# Antibody Fv variants against an Actinomycetota helix-turn-helix protein

The target is a helix-turn-helix protein from Actinomycetota: MLTPERWSEFADLLDQTRKTRHLSIRATARLAGVPATTVQGWLDGTHNPSPTSRPQFLRLVSELGLDQKLPPGC

The starting Fv, with VH and VL each numbered sequentially: VH: QVQLVQSGAEVKKPGSSVKVSCKASGYTFTKHYLSWVRQAPGQGLEYLGYINPASGRTNYNDKFKGRVTITADKSTSTAYMELSSLRSEDTAVYYCARPGENRGQRLLAVWGQGTMVTVSS VL: DVVMTQSPLSLPVTLGQPASISCRSSQSLEYFNGSNLLYWFQQRPGQSPRRLIYKASNRDSGVPDRFSGSGSGTDFTLKISRVEAEDVGVYYCMQSYENPYTFGQGTKLEIK

The predicted pose of the binder on its target:
């Protein structure tokens, strides 16, 4: 599990990447298979993804091509 | 306006426990982690751990190994730090602190006023 | 644990003169995006700590521009361009790269 601060830096990368691909919050949520509020929670960068939503989060990371930037243990 | 208001000073005997409260106001309590830091008289700052008030999940500094417990009560917007098996070297001012609002300004932006805990025979 | 080493530990300075405080970490604090997870705090006598600088070089709102942070990796510096009487206190660096968060020993700034 990342420190809250390292998580915050990764969340920023996630947000920039989805914007570069022209994905709205809702479109990002559809891609990940979660509610839009879950994506907003990830993008806020205030808390690590919950254990329950981690598989969907990792899928999104993979879909956006960010696997190499995610440290081990996420 | 964001505030963290801590409970009053405590005088404790060795071997006992102390529980310091930190009441948050001016923001959504569950939105931000809450950290605890201490400072022995004339000494530097030492990190104890943090809590996610939304989930109750904690991360503790292993130096305190089983002696520190951090909790949060969402109904009162209050976090607590309990330190057990007190020793004289636990005499310190204990602070709570939360991160800033901006993603890039995280960590320890807002501090409580501090709570002096004195451990003496 | 990441060890944070400050120097000097005591810094007497003449009013109006510059001051410089060094902080070194036992491992790099630079994350993949170039951010350095290093922070500076000021503690005036009898007060709670106050954050001055976040992510090595970013000044917090309300912090005078005579304070600046620099450095990357393992070597960081806090500078005060012209010391004022209100700057008396103890200055701490801190890292948030790895748990537990750790502070330097502190640098006590005094007016001589």

All structures and binding effects here are computed predictions, not measurements.

## The CDR loops around target R6 and D12

If VH T30V+Y50F+R103S is made, binding is predicted to be poorer than for the starting design, which remains the parent. In the parent, VH T30 grazes target H47, VH Y50 rests on target P4, and VH R103 forms salt bridges with target D12 and D15. Losing that charge pairing is a plausible cost, but the mutant has no reliable pose.

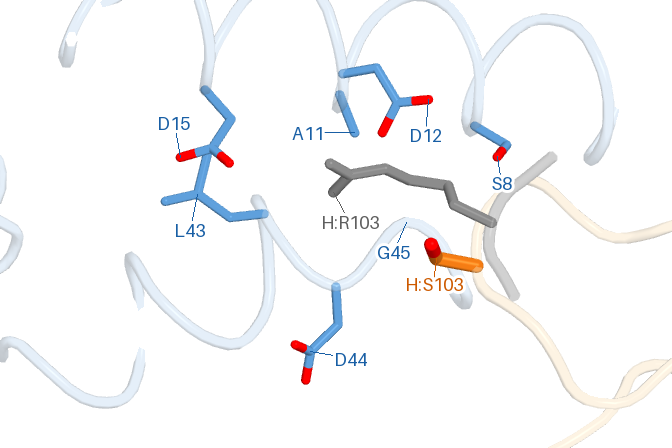
VH R103S near target D12, D15 and L43, with the old side chain gray, the new one orange and target residues blue. Here and below, any dashes link polar atoms that lie close in one sampled model; the text counts only contacts that most of the models share.

Modelling VH Y33G + VL Y31H+F32Y suggests far poorer binding. The parent's VH Y33 covers target P4 and H47, VL Y31 meets target R6, E9 and P71, and VL F32 lies against target F10, L13 and K69. Aromatic packing probably suffers, though the mutant cannot be placed with confidence.

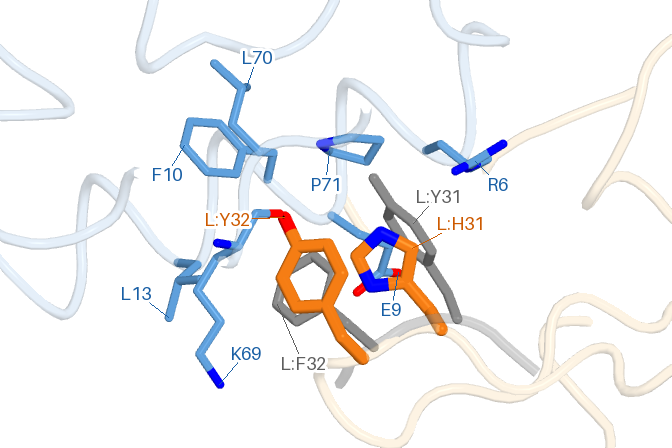
VL Y31H+F32Y beside target R6, E9, F10, L13 and K69.

Swapped into the parent, VH R57K+R106K + VL Y97E is predicted to impair binding. Beforehand, VH R57 skims target P51, VH R106 lies across target E5, S8 and T46, and VL Y97 holds target R6 through packing and a backbone hydrogen bond. The new geometry is too uncertain to identify a cause.

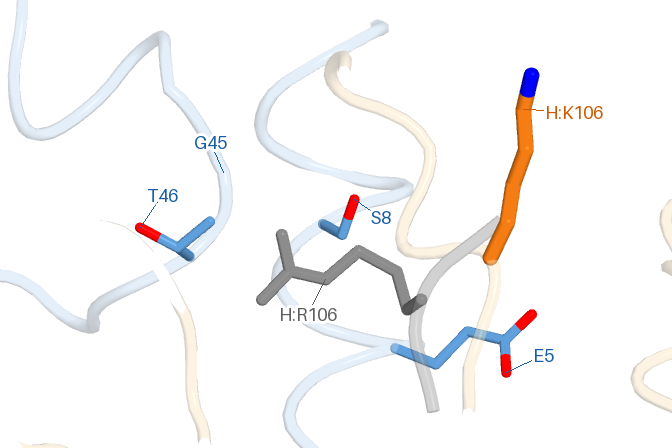
VH R106K near target E5, S8 and T46.

## CDR-L1 and CDR-H3 along the helix bearing target E5 and E9

Owing to VL F32L+S35N, the modelled complex strengthens, and this mutant becomes the parent. VL L32 keeps the phenylalanine's contacts with target F10, L13 and K69 and adds E9. VL N35 retains the hydrogen bond to target E9 and now packs against it, while VL Y31 gains a bond to the target K69 backbone. Leucine may fit this hydrophobic patch more easily than a rigid ring, though neither edit is tested alone.

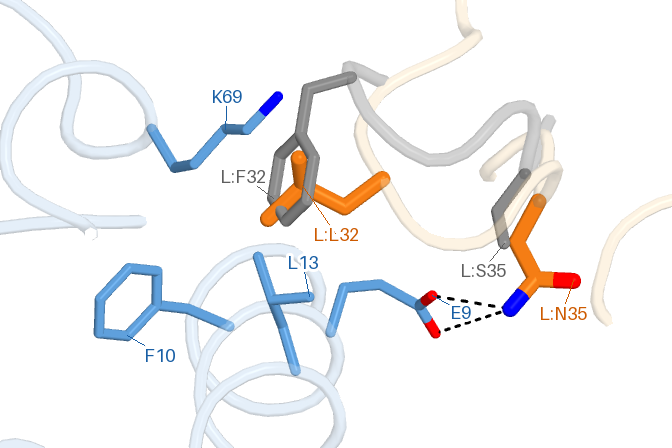
VL F32L+S35N with target E9, F10, L13 and K69.

Consider VH G104K+L107G. Relative to the parent, predicted affinity is raised, and both edits carry forward. VH L107 leans on target E5, whereas VH G107 hydrogen-bonds to it through the backbone, perhaps because removing the side chain lets the carboxylate approach. VH 104 has no stable contact before or after, although lysine may complement the acidic surface nearby.

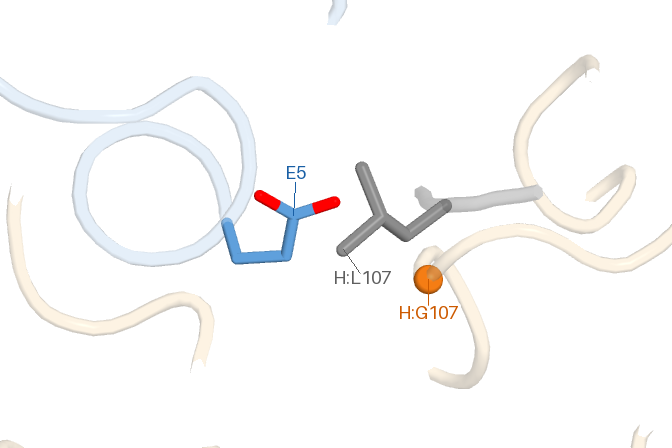
VH L107G beside target E5.

In the presence of VL L37I+Y39F, predicted binding appears essentially unaffected, so the parent stays. VL I37 keeps target E5 but gives up the leucine's contacts with target R6 and E9, while VL F39 engages target E5 more fully than the tyrosine. These shifts may offset each other.

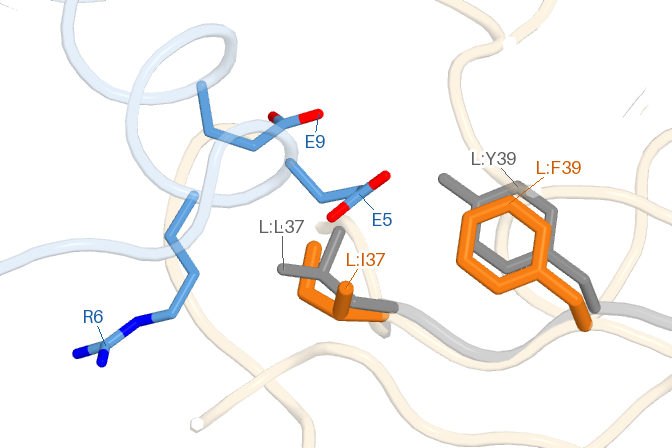
VL L37I+Y39F near target E5, R6 and E9.

If VH Y33W+R103S + VL Y101W is made, binding is expected to be far poorer. VH S103 offers only a backbone hydrogen bond to target S8, where arginine pairs with target D12 and D15. VH W33 trades target H47 for T46, and VL W101 lacks the tyrosine's hydrogen bond to target E5. The target's carboxylates thus lose polar partners, which plausibly explains the drop.

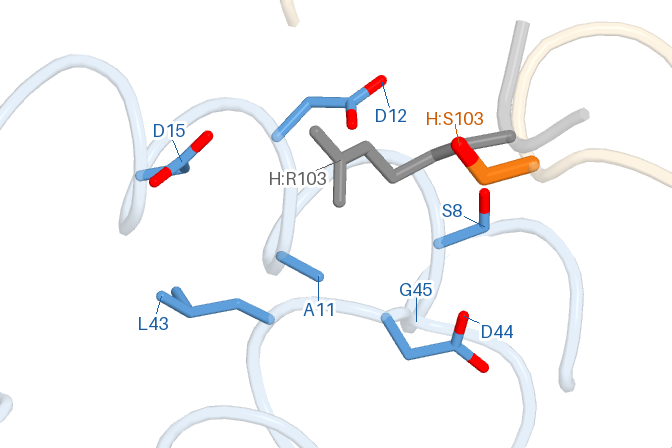
VH R103S with target S8, D12 and D15.

Modelling VH R106D + VL Y39N suggests much poorer binding. The parent's VH R106 contacts target E5 and hydrogen-bonds to target S8, while VL Y39 only brushes target E5. No dependable pose emerges, but an aspartate so near that glutamate could be repelled.

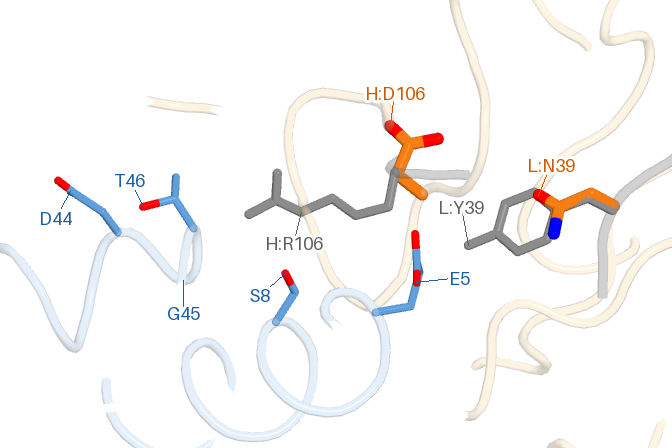
VH R106D + VL Y39N laid onto the parent's pose, near target E5, S8 and D44.

Swapped into the parent, VH A54S+R106G + VL N35S boosts predicted binding and gives the new parent. VH 54 makes no lasting contact either way, and the restored VL S35 still hydrogen-bonds to target E9. VH G106 surrenders nearly all the arginine's contacts, while VH R103 exchanges its links to target D15 and L43 for hydrogen bonds to target S8 and the D44 backbone. Glycine may give the loop room to settle differently, though its share of the gain is not isolated.

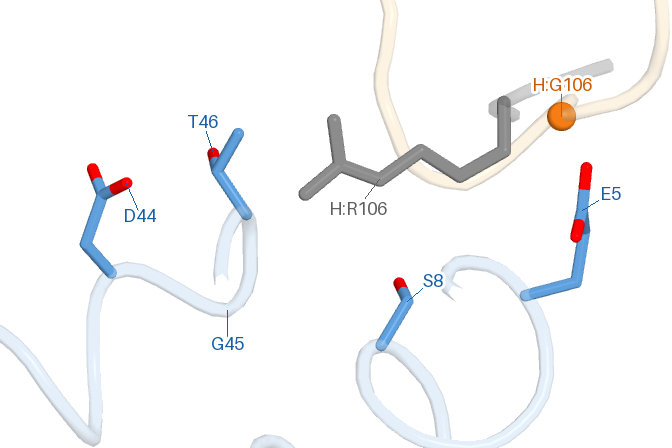
VH R106G near target E5, S8, D44 and T46.

## CDR-H3, CDR-H2 and the target loop following D44

Owing to VH R103K+G107S, the modelled complex weakens. VH K103 keeps the salt bridge to target D12 but loses the arginine's bonds to target S8 and its packing against D44 and G45. VH S107 retains the backbone bond to target E5 and adds a side-chain one. Charge alone therefore seems insufficient at VH 103, although the serine could also disturb the loop.

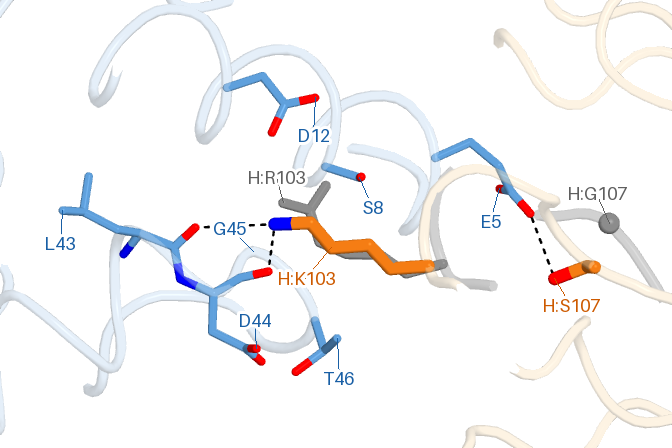
VH R103K+G107S with target E5, S8, D12 and D44.

Consider VH R103K + VL Y31P+Y97G. Computed affinity falls far below the parent's. Here VH K103 bonds only to the backbone of target L43 and D44, missing D12. VL P31 loses the bond to target K69, and with both tyrosines gone, target R6 keeps a backbone bond from VL G97 but little packing. The salt bridge between VL K55 and target E9 also disappears, suggesting damage across both chains.

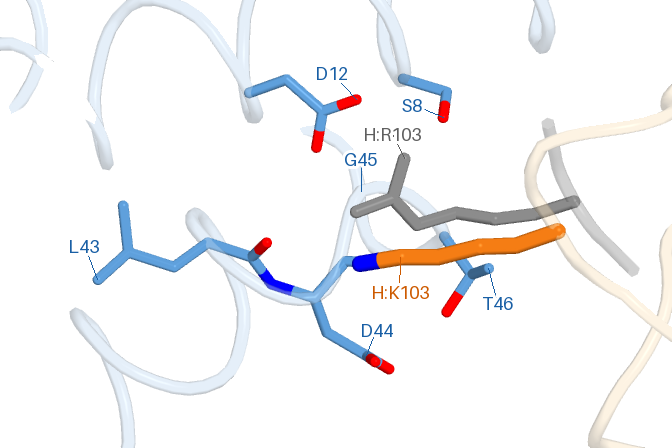
VH R103K near target D12, L43 and D44.

In the presence of VH R57L + VL Y39N+Y97D, predicted binding appears greatly diminished. VH L57 still rests on target P51, and VL N39 loses a marginal contact with target E5. VL D97 forms a salt bridge with target R6 in place of the tyrosine's packing, which may be a poor exchange. However, VL Y39N also appears in an earlier steep loss and could contribute.

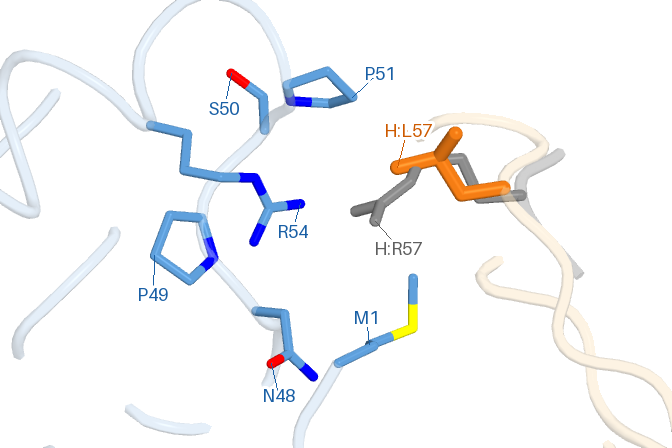
VH R57L beside target N48, P49 and P51.

If VH N52T+T58W+R103N is made, binding is predicted to be far poorer. VH T52 lacks the asparagine's hydrogen bond and packing with target H47, and VH W58 gains only a glancing contact with target M1. VH N103 reaches just the target D44 backbone, and the parent's salt bridge from VH K104 to target D12 goes too. Releasing both target H47 and D12 probably accounts for much of the loss.

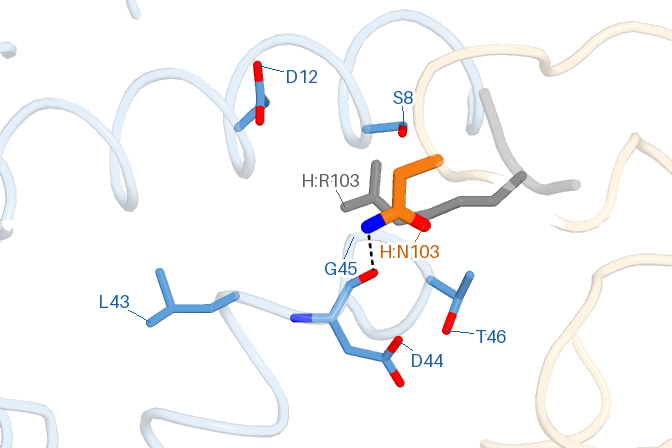
VH R103N near target S8, D12 and D44.

## The VL face and CDR-H3 at target E5, E9 and D12

Modelling VH R103P + VL S35I+N99W suggests far poorer binding. VH P103 sits against target T46 with none of the arginine's polar bonds. VL I35 replaces a hydrogen bond to target E9 with nonpolar contact, and VL W99 stays peripheral near target T3. Hydrophobic side chains seem ill suited to replace the partners of these carboxylates.

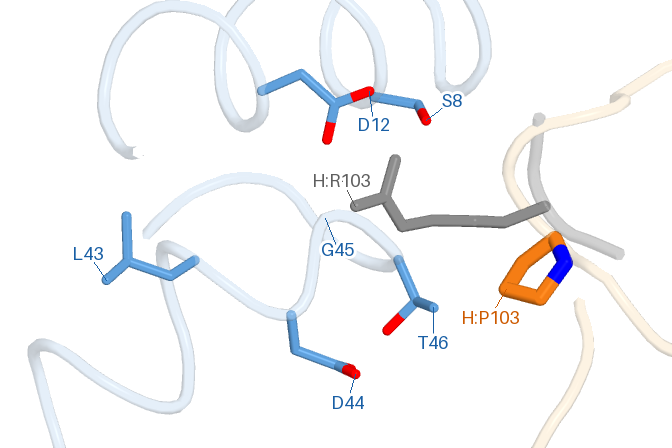
VH R103P with target D12, D44 and T46.

Swapped into the parent, VH G107N + VL L32A+Y101V severely impairs predicted binding. VH N107 preserves the backbone bond to target E5. VL A32 no longer reaches target F10 and L13, and VL V101 loses the tyrosine's packing against target T3 and its bond to E5. The shortened VL side chains are the likelier cause.

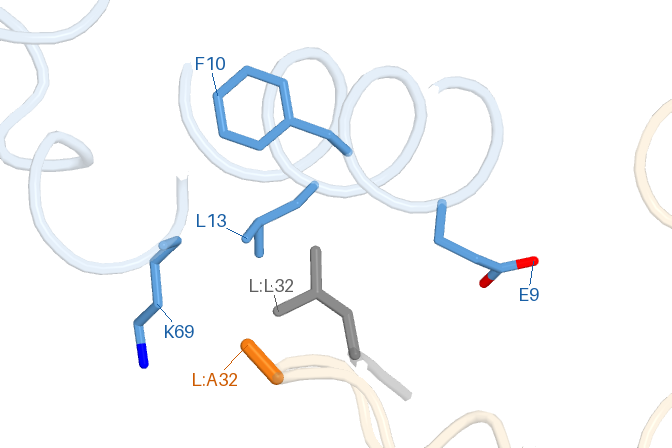
VL L32A beside target E9, F10, L13 and K69.

Owing to VH R103N + VL L37Q, the modelled complex weakens greatly. VH N103 contacts target D44 and T46 but again misses S8 and D12. VL Q37 only skims target E5, where leucine packs against both E5 and R6. Hydrogen bonds from VH N52 to target H47 and from VL Y31 to target K69 also vanish, suggesting wider loosening.

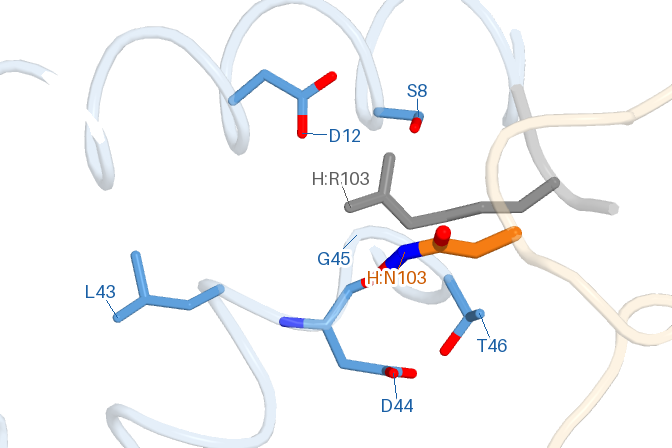
VH R103N with target S8, D12, D44 and T46.

## The whole interface

The best design carries VH A54S+G104K+R106G+L107G + VL F32L, with VL 35 back at serine. It is predicted to bind far better than the start, and its interface is modelled with confidence.

Its sequence: VH: QVQLVQSGAEVKKPGSSVKVSCKASGYTFTKHYLSWVRQAPGQGLEYLGYINPSSGRTNYNDKFKGRVTITADKSTSTAYMELSSLRSEDTAVYYCARPGENRKQGGLAVWGQGTMVTVSS VL: DVVMTQSPLSLPVTLGQPASISCRSSQSLEYLNGSNLLYWFQQRPGQSPRRLIYKASNRDSGVPDRFSGSGSGTDFTLKISRVEAEDVGVYYCMQSYENPYTFGQGTKLEIK

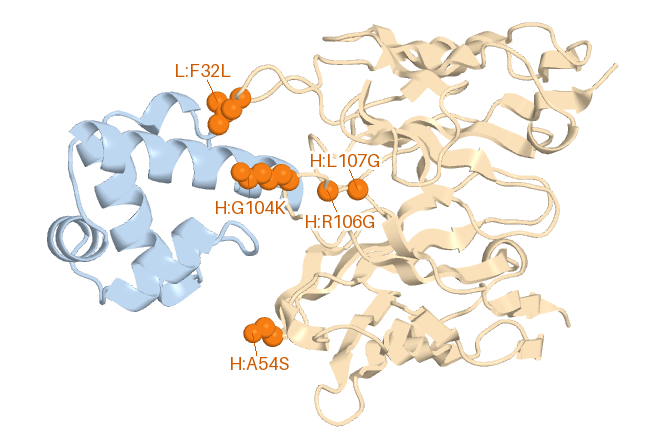
The final complex, with the target pale blue, the binder pale orange and side chains that differ from the start as orange spheres.

The predictions favor polar partners along the target's acidic helix. Arginine at VH 103 links target S8 and D12 to the D44 backbone, and every mutant replacing it fares worse, although always alongside other edits. VH K104 also pairs with target D12, VL S35 and VL K55 serve target E9, and VL Y101 and the VH G107 backbone hold target E5. Glycines at VH 106 and 107 each arrive with a predicted gain, so bulk seems unnecessary there.

For packing, the models favor leucine at VL 32 against target F10 and L13, tyrosines at VL 31 and 97 around target R6, an aliphatic residue at VL 37, and VH Y33 with VH N52 at target H47. With the caution that edits come in groups, they disfavor acidic residues at VH 106 or VL 97, asparagine at VL 39, shortening the packing side chains, and even lysine at VH 103.